A nanobody against a GFA family protein

We start with a nanobody of 119 residues, seated against a helix of its target, a GFA family protein, and reaching onto a neighbouring loop and strand. Every structure here is a computed prediction, and every outcome is a calculated assessment of its interface, not a measurement.

The target: MTQASKAREGQDHEGGCRCGQLRFRMTTPALFTAACHCRGCQRMSGGPYSLTVAVAADRFEVTEGETVIGGLHGADIAHFHCPHCLSWVFTRPTGMDFVNIRTPMLDDPSGFTPFLETCTKDRLEGVTTTAPHSYEAFPPMEEFGDLLATYAAGPGRTG

The starting binder: QVQLQESGGGLVQSGGSLRLSCAASRNILELYLVGWYRQAPGNQRELVASIFVLGKRDYVDSVKGRFTISRDIAENTVYLQMNSLNPEDTAVYYCKGERSRKGETYEYWGKGTQVTVSS

Predicted starting complex, target first:
């Protein structure tokens, strides 16, 4: 199985929190992969950016354990954590039918390198990614169609 | 170019339900916005519901709670589930897709499907 086919062929991928109590399954193809440099992602992850695999909501299922909503949340977004170890595992934007899974929470995160990066205006000094598409903030809403179609076609194996 | 084909229209009694389908000839994710529009005789075509490529849905007030837009990405199809239909919903329903590429916006329309609600 090539790296590119793993993210784009229909396969089940499992993951979970740091302590193992919260488990999930996601099914590829992913919609896209991303790195977000915003200050919120830096604070919530404790790292230079958050890494995301986005999948349609019906391709994601919690298989063991419970979740608690954490981080900065409200009417527009919910971040889901393990209630025991507090790992940030996935995020559900309100009113959208996709889930943002923290890439490092996959049992095998290889093959899910970022295709796009956002909020590079907040990038920490010395931090880089291999993402072929970079945005100082977010892509304009109408550009998402071409981004998702390009990701699905699979020409950029780094994404 | 993207081709859109609607199906699922027909005659239904008031209070009934219909599900419309809009099948795309290419990957539906190329369309950042897909919408259902309707046009009754003598009226302008009006938006009914839309779905953004990342899944956000929007509805006009007159159909909220009765109509649901959804999609099946693997089948390249967008649906409109229409419940609690009344005669005022009678119209030709059109599927519209919007694509943005290199700064240009492209619109694609289906041929339409007739929905008739009898009292």
């Amino acid at each position: 199985m090539t790296q590119a086919s793993k993210a784009r062929e229909g396969q089940d991928h499992e993951g979970g929190c740091r302590c193992g109590q919260l488990r999930f399954r996601m099914t590829t193809p992913a919609l896209f992969t991303a790195a977000c440099h915003c200050r919120g992602c830096q604070r919530m992850s404790g790292g230079p950016y958050s890494l995301t695999v986005a999948v349609a909501a019906d391709r994601f299922e919690v298989t063991e354990g419970e979740t608690v909503i954490g981080g900065l949340h409200g009417a527009d977004i919910a971040h889901f954590h393990c209630p025991h170890c507090l790992s940030w595992v996935f995020t559900r934007p309100t009113g959208m039918d996709f889930v943002n899974i923290r890439t490092p929470m996959l049992d095998d995160p290889s093959g899910f390198t970022p295709f796009l990066e956002t909020c590079t205006k907040d990038r920490l000094e010395g931090v880089t990614t291999t993402a072929p598409h970079s945005y100082e903030a977010f892509p304009p809403m109408e550009e998402f169609g071409d981004l998702l179609a390009t990701y699905a076609a699979g020409p950029g194996r780094t994404g | 170019q993207v081709q859109l084909q609607e199906s699922g229209g027909g005659l239904v009694q008031s209070g009934g339900s219909l599900r419309l389908s809009c099948a795309a000839s290419r990957n539906i994710l190329e369309l950042y916005l897909v919408g259902w529009y309707r046009q009754a005789p003598g009226n302008q075509r009006e938006l009914v519901a839309s779905i953004f490529v990342l899944g956000k849905r929007d509805y006009v007030d007159s159909v909220k709670g009765r109509f649901t837009i959804s999609r099946d990405i693997a089948e390249n199809t967008v649906y409109l589930q229409m419940n609690s239909l009344n005669p005022e919903d009678t119209a030709v329903y059109y599927c519209k897709g919007e694509r943005s590429r290199k700064g240009e916006t492209y619109e694609y329309w289906g041929k339409g499907t007739q929905v008739t609600v009898s009292s």

Numbering runs sequentially along each chain, without an antibody scheme. In the binder's CDR1 loop, Leu29, Glu30 and Tyr32 lie along the target helix. In CDR2, Phe52, Val53 and Leu54 cover a hydrophobic patch that includes target Phe98, Met141, Phe144 and Leu148. Binder Arg57 and Arg71 form salt bridges with target Asp97, and Arg99 in CDR3 pairs with target Asp146. Each mutant is made from the best design so far, which we call the baseline, and is compared with it.

1. L54I, in CDR2, scores below the baseline. Leu54 rests against target Phe98, Phe144 and Leu148, whereas the isoleucine mutant cannot be placed reliably. The side chains match in size and differ in where they branch, which suggests that shape matters here as well as hydrophobicity. We keep leucine.

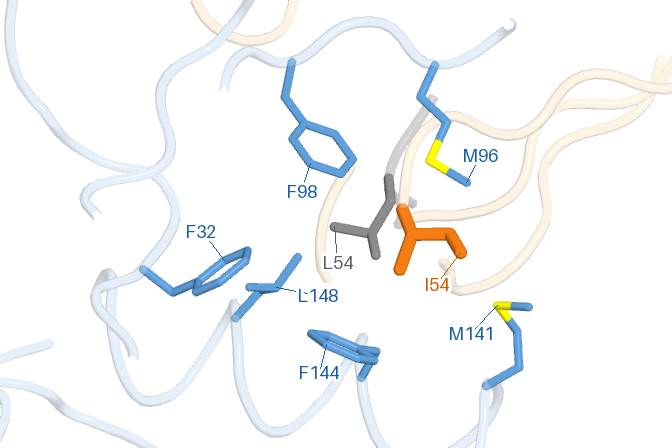
L54I near target Phe98, Phe144 and Leu148, with the old side chain gray, the new one orange and target residues blue. These views use one predicted model apiece and draw its polar contacts as dashes; the description keeps to bonds found in a majority of the models.

2. V53F, next door, scores far below the baseline. Valine sits against Phe144 and Gly145 of the target helix, and with phenylalanine the pose becomes uncertain. Glycine lets a partner come very close to the backbone, so there may be no room for a ring. Valine stays.

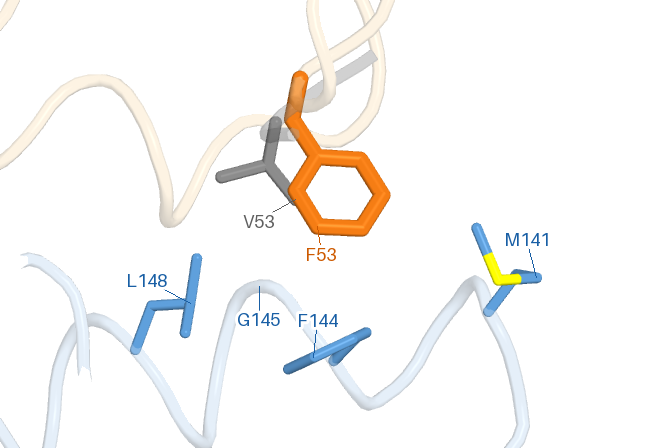
V53F beside target Phe144 and Gly145.

3. E30H, in CDR1, scores far above the baseline. Glutamate touches target Ala149; histidine keeps that contact and adds a hydrogen bond to target Asp146. The likely benefit is twofold: a negative charge leaves an acidic neighbourhood, and a hydrogen bond donor arrives. We carry His30 forward.

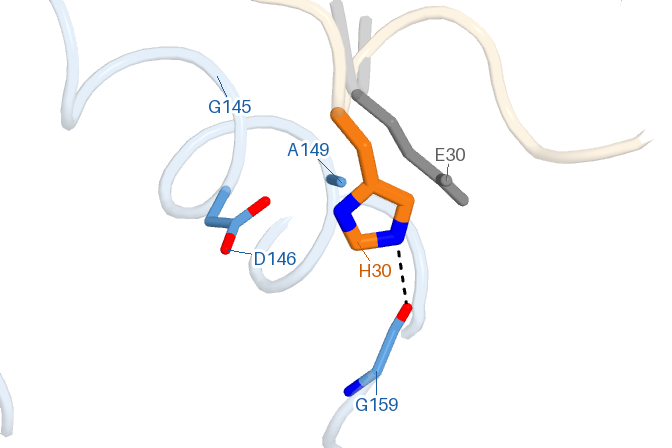
E30H with target Asp146 and Ala149.

4. With L29F, also in CDR1, the mutant falls far below the baseline. Like leucine, the ring meets target Leu148 and Ala149, and it also reaches target Leu31, while binder Asn27 gains target Ala149. But binder Leu54 loses target Leu148, so the extra bulk may disturb more valuable packing in CDR2. Leucine remains.

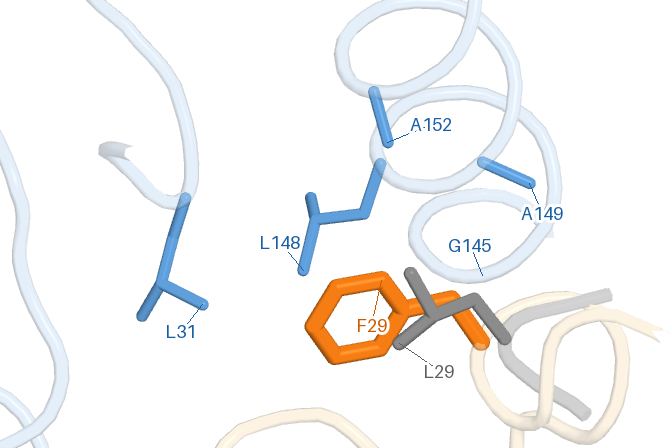
L29F among target Leu31, Leu148 and Ala149.

5. F52Y, in CDR2, comes out above the baseline. Both rings lie against target Met96 and Met141, but tyrosine also makes a hydrogen bond to the backbone of Met141. Its hydroxyl seems to add a polar anchor at no cost in packing. Tyr52 joins the baseline.

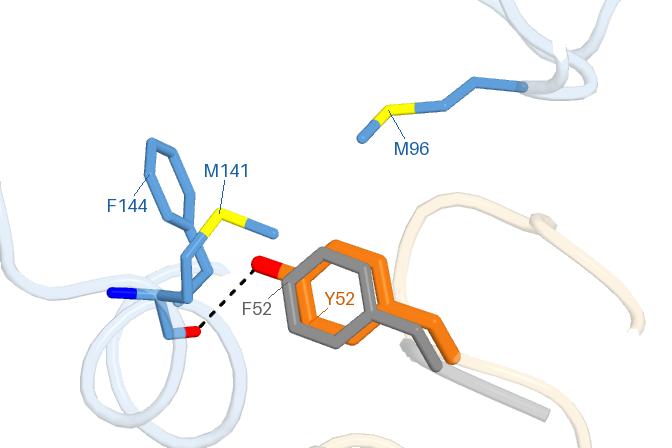
F52Y next to target Met96 and Met141.

6. V53M scores far below the baseline. Valine's fit against target Phe144 and Gly145 gives way to a complex with no dependable arrangement. Methionine is flexible, yet it fares as phenylalanine does, which points to a space suited to a short side chain. We retain valine.

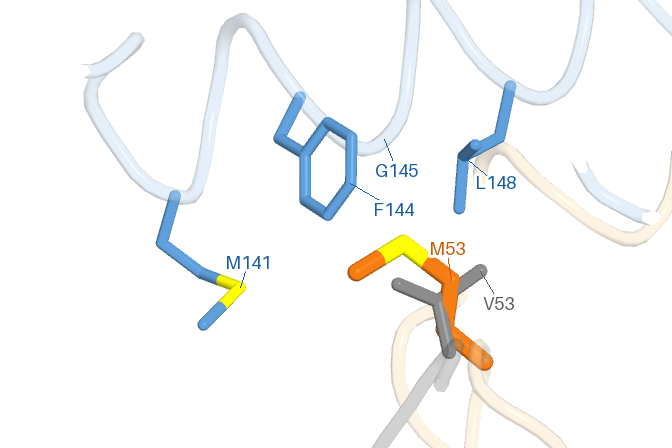
V53M facing target Phe144 and Gly145.

7. S100T, in CDR3, lands far below the baseline. Threonine touches target Glu142 as serine does, but binder Tyr52 loses its packing against target Met96 and Met141, along with its hydrogen bond. One added methyl group apparently unsettles another loop, though the contacts do not show how. Serine stays.

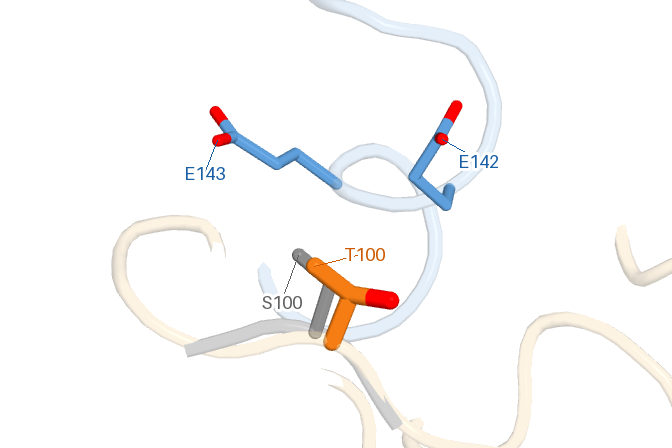
S100T beside target Glu142 and Glu143.

8. Back in CDR2, L54Y scores far below the baseline. Leucine nestles among target Phe98, Phe144 and Leu148, while tyrosine yields no trustworthy pose. A rigid ring with a polar tip is probably a poor match for this nonpolar space, and we keep Leu54.

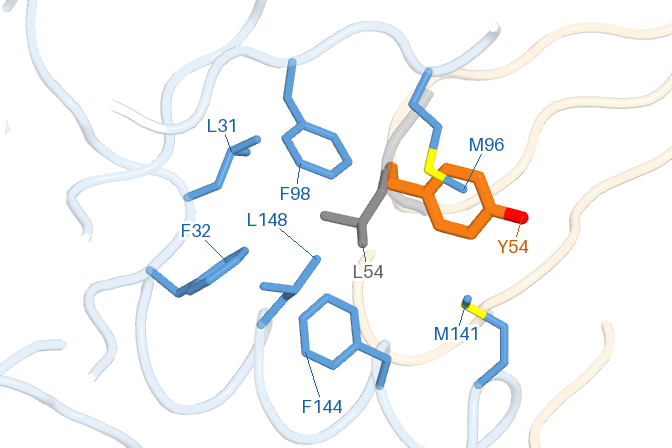
L54Y amid target Phe98, Phe144 and Leu148.

9. Y32S, in CDR1, puts the mutant far below the baseline. Tyrosine leans on target Glu142, and with serine the binder's placement is in doubt. Serine retains a hydroxyl but lacks the ring, so reach and surface area are plausibly what count. Tyrosine remains.

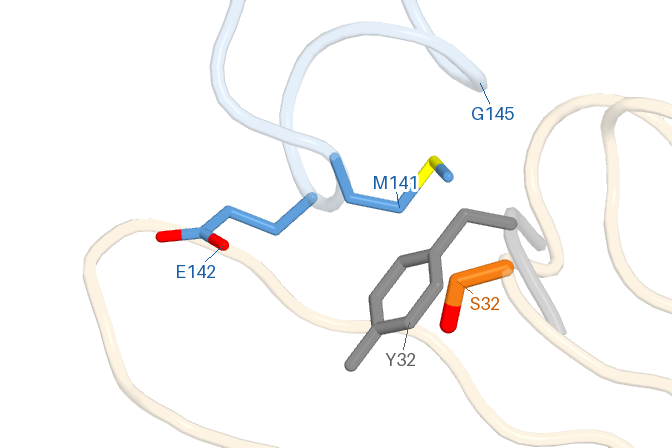
Y32S near target Met141, Glu142 and Gly145.

10. L29P scores below the baseline. Where leucine presses against target Leu148 and Ala149, proline only grazes them, along with target Gly145 and Asp146. It is probably too short to cover this face of the helix, and it may also constrain CDR1. We stay with leucine.

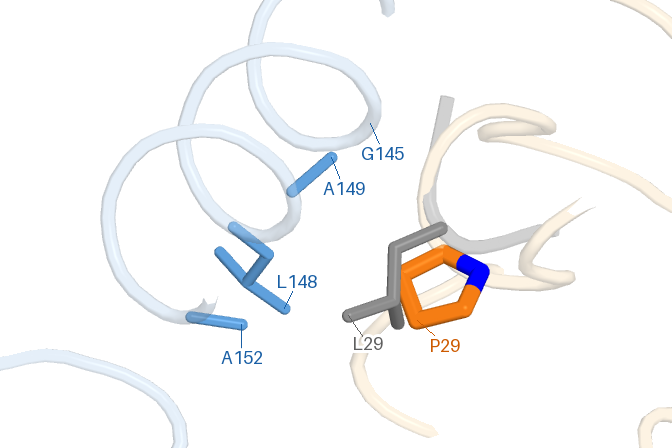
L29P alongside target Gly145, Leu148 and Ala149.

11. In CDR3, R99Y comes in far below the baseline. Arginine forms a salt bridge with target Asp146, which neutral tyrosine cannot do, and no reliable pose emerges for the mutant. The missing charge pair is the likely cause. Arginine stays.

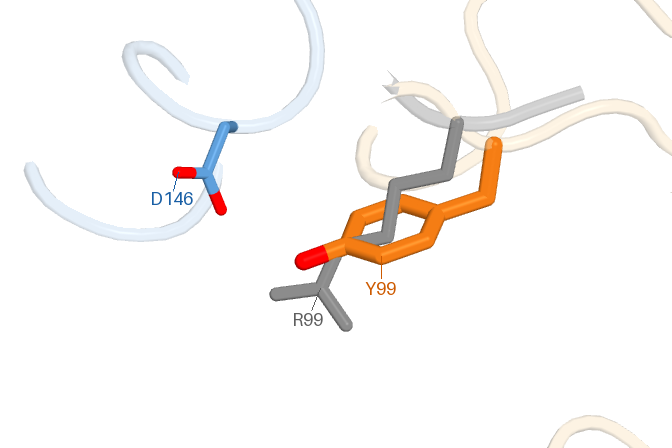
R99Y with target Asp146.

12. L54N scores far below the baseline. Asparagine keeps target Phe144 and picks up Met141, but gives up Phe98 and Leu148, and the binder shifts. Binder Val53 now meets target Met141, and binder Gly55 and Arg57 form backbone hydrogen bonds with target Asp97 and Gly95, respectively. Meanwhile, binder His30, Tyr32 and Tyr52 lose their respective contacts with target Ala149, Glu142 and Met96. The new bonds apparently cannot repay the lost packing, so Leu54 remains.

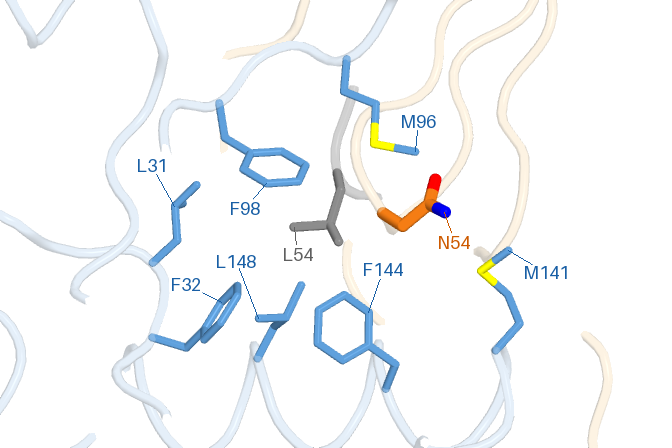
L54N among target Phe98, Met141, Phe144 and Leu148.

13. With R99H, the mutant scores far below the baseline. Arginine's pairing with target Asp146 is replaced by an uncertain pose. Histidine is shorter and mostly uncharged at neutral pH, so, as with tyrosine, we infer that this position needs a long, positive side chain. We keep arginine.

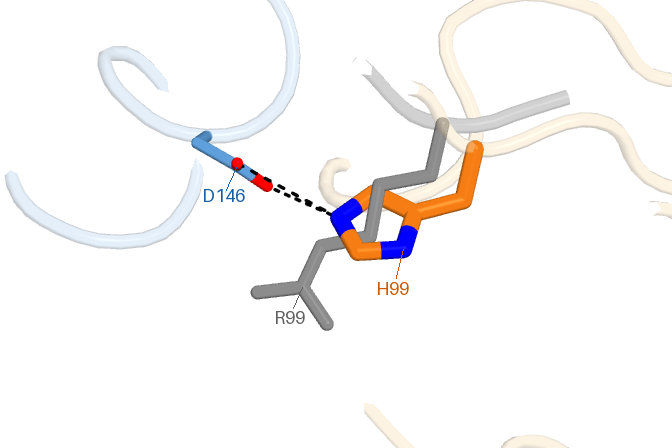
R99H beside target Asp146.

14. N27R, in CDR1, falls far below the baseline. Asparagine only brushes target Ala149; arginine reaches target Ala153 but brings its charge close to target Arg157. Binder Tyr52 also loses its hydrogen bond and its packing against both target methionines. Repulsion and that more distant loss may each contribute. Asparagine stays.

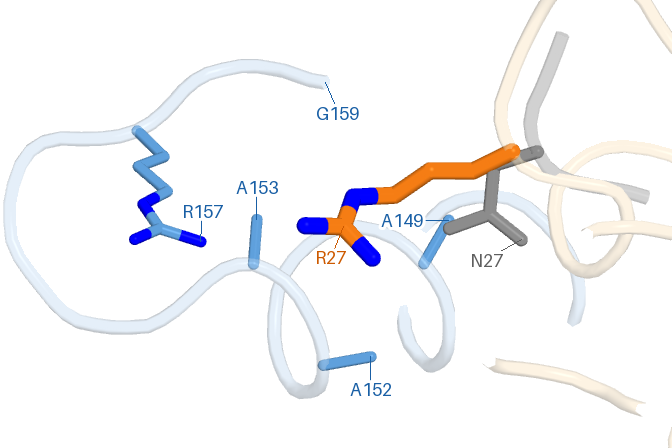
N27R near target Ala149, Ala153 and Arg157.

15. Y52W, in CDR2, scores below the baseline. Tryptophan still touches target Met141, as binder Leu54 now does too, but the contact with target Met96 and the backbone hydrogen bond are gone. Since tyrosine also outscores phenylalanine, its hydroxyl seems more useful than a larger ring. We retain Tyr52.

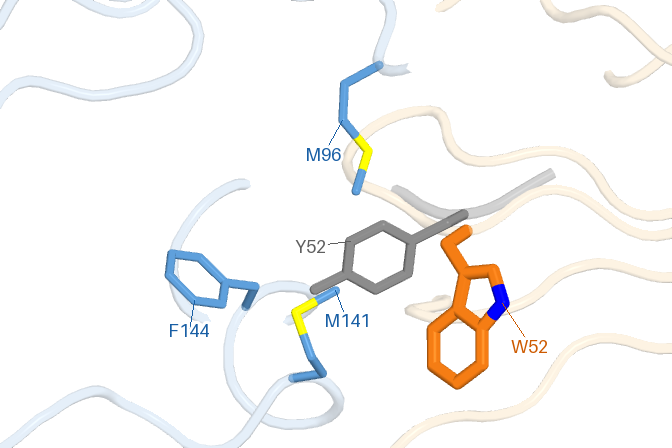
Y52W next to target Met96 and Met141.

16. G55L, in CDR2, scores above the baseline. Glycine hardly reaches target Asp97, whereas leucine lies against target Ala56 and Asp97, and its backbone forms a hydrogen bond with that of Asp97. Binder Val53 also gains target Leu148. The new side chain probably fills unused space and helps seat the loop. We carry Leu55 forward.

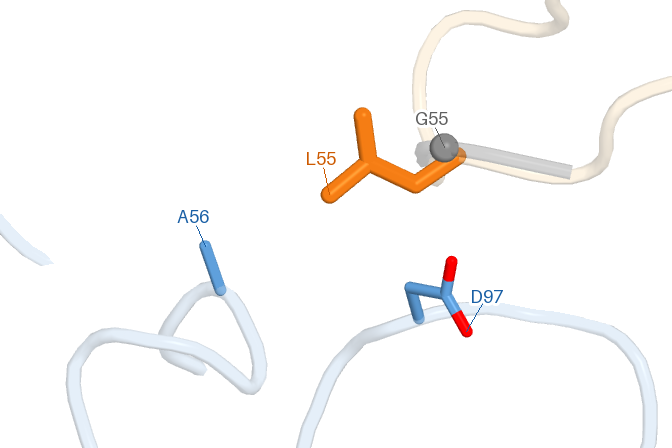
G55L with target Ala56 and Asp97.

The best design overall combines E30H, F52Y and G55L. It scores far above the starting design, and its interface is predicted with confidence.

Its sequence: QVQLQESGGGLVQSGGSLRLSCAASRNILHLYLVGWYRQAPGNQRELVASIYVLLKRDYVDSVKGRFTISRDIAENTVYLQMNSLNPEDTAVYYCKGERSRKGETYEYWGKGTQVTVSS

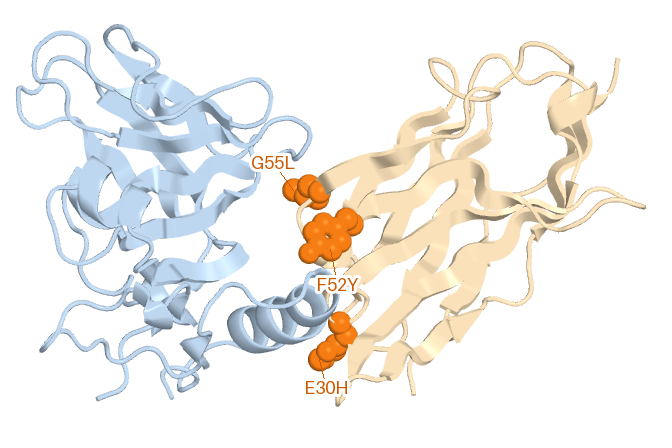
The whole final complex, with the target pale blue, the binder pale orange and the side chains changed by E30H, F52Y and G55L as orange spheres.

So what does this target want from a binder? The predictions favor a closely fitted CDR2: a compact valine at 53 against target Phe144 and Gly145, a leucine at 54 among target Phe32, Phe98, Phe144 and Leu148, and a leucine at 55 reaching target Ala56 and Asp97. At binder position 52 they favor tyrosine, which both covers the target's methionines and bonds to its backbone.

Along the helix, they favor binder Leu29 against target Leu148 and Ala149, with binder Tyr32 and the small Ser100 against target Glu142. Target Asp146 is best served by a hydrogen bond from binder His30 and a salt bridge from binder Arg99. Binder Lys56 and Arg57 also meet target Met96 and Asp97, though no mutant tests them.

The predictions argue against extra bulk at binder positions 29, 53 and 100, proline at 29, tryptophan at 52, and a differently branched, aromatic or polar residue at 54. They also disfavor stripping the ring from 32, removing the charge from 99, or placing a positive charge near target Arg157. Predicted binding improves when an edit adds a hydrogen bond or fills a gap while leaving the existing packing in place.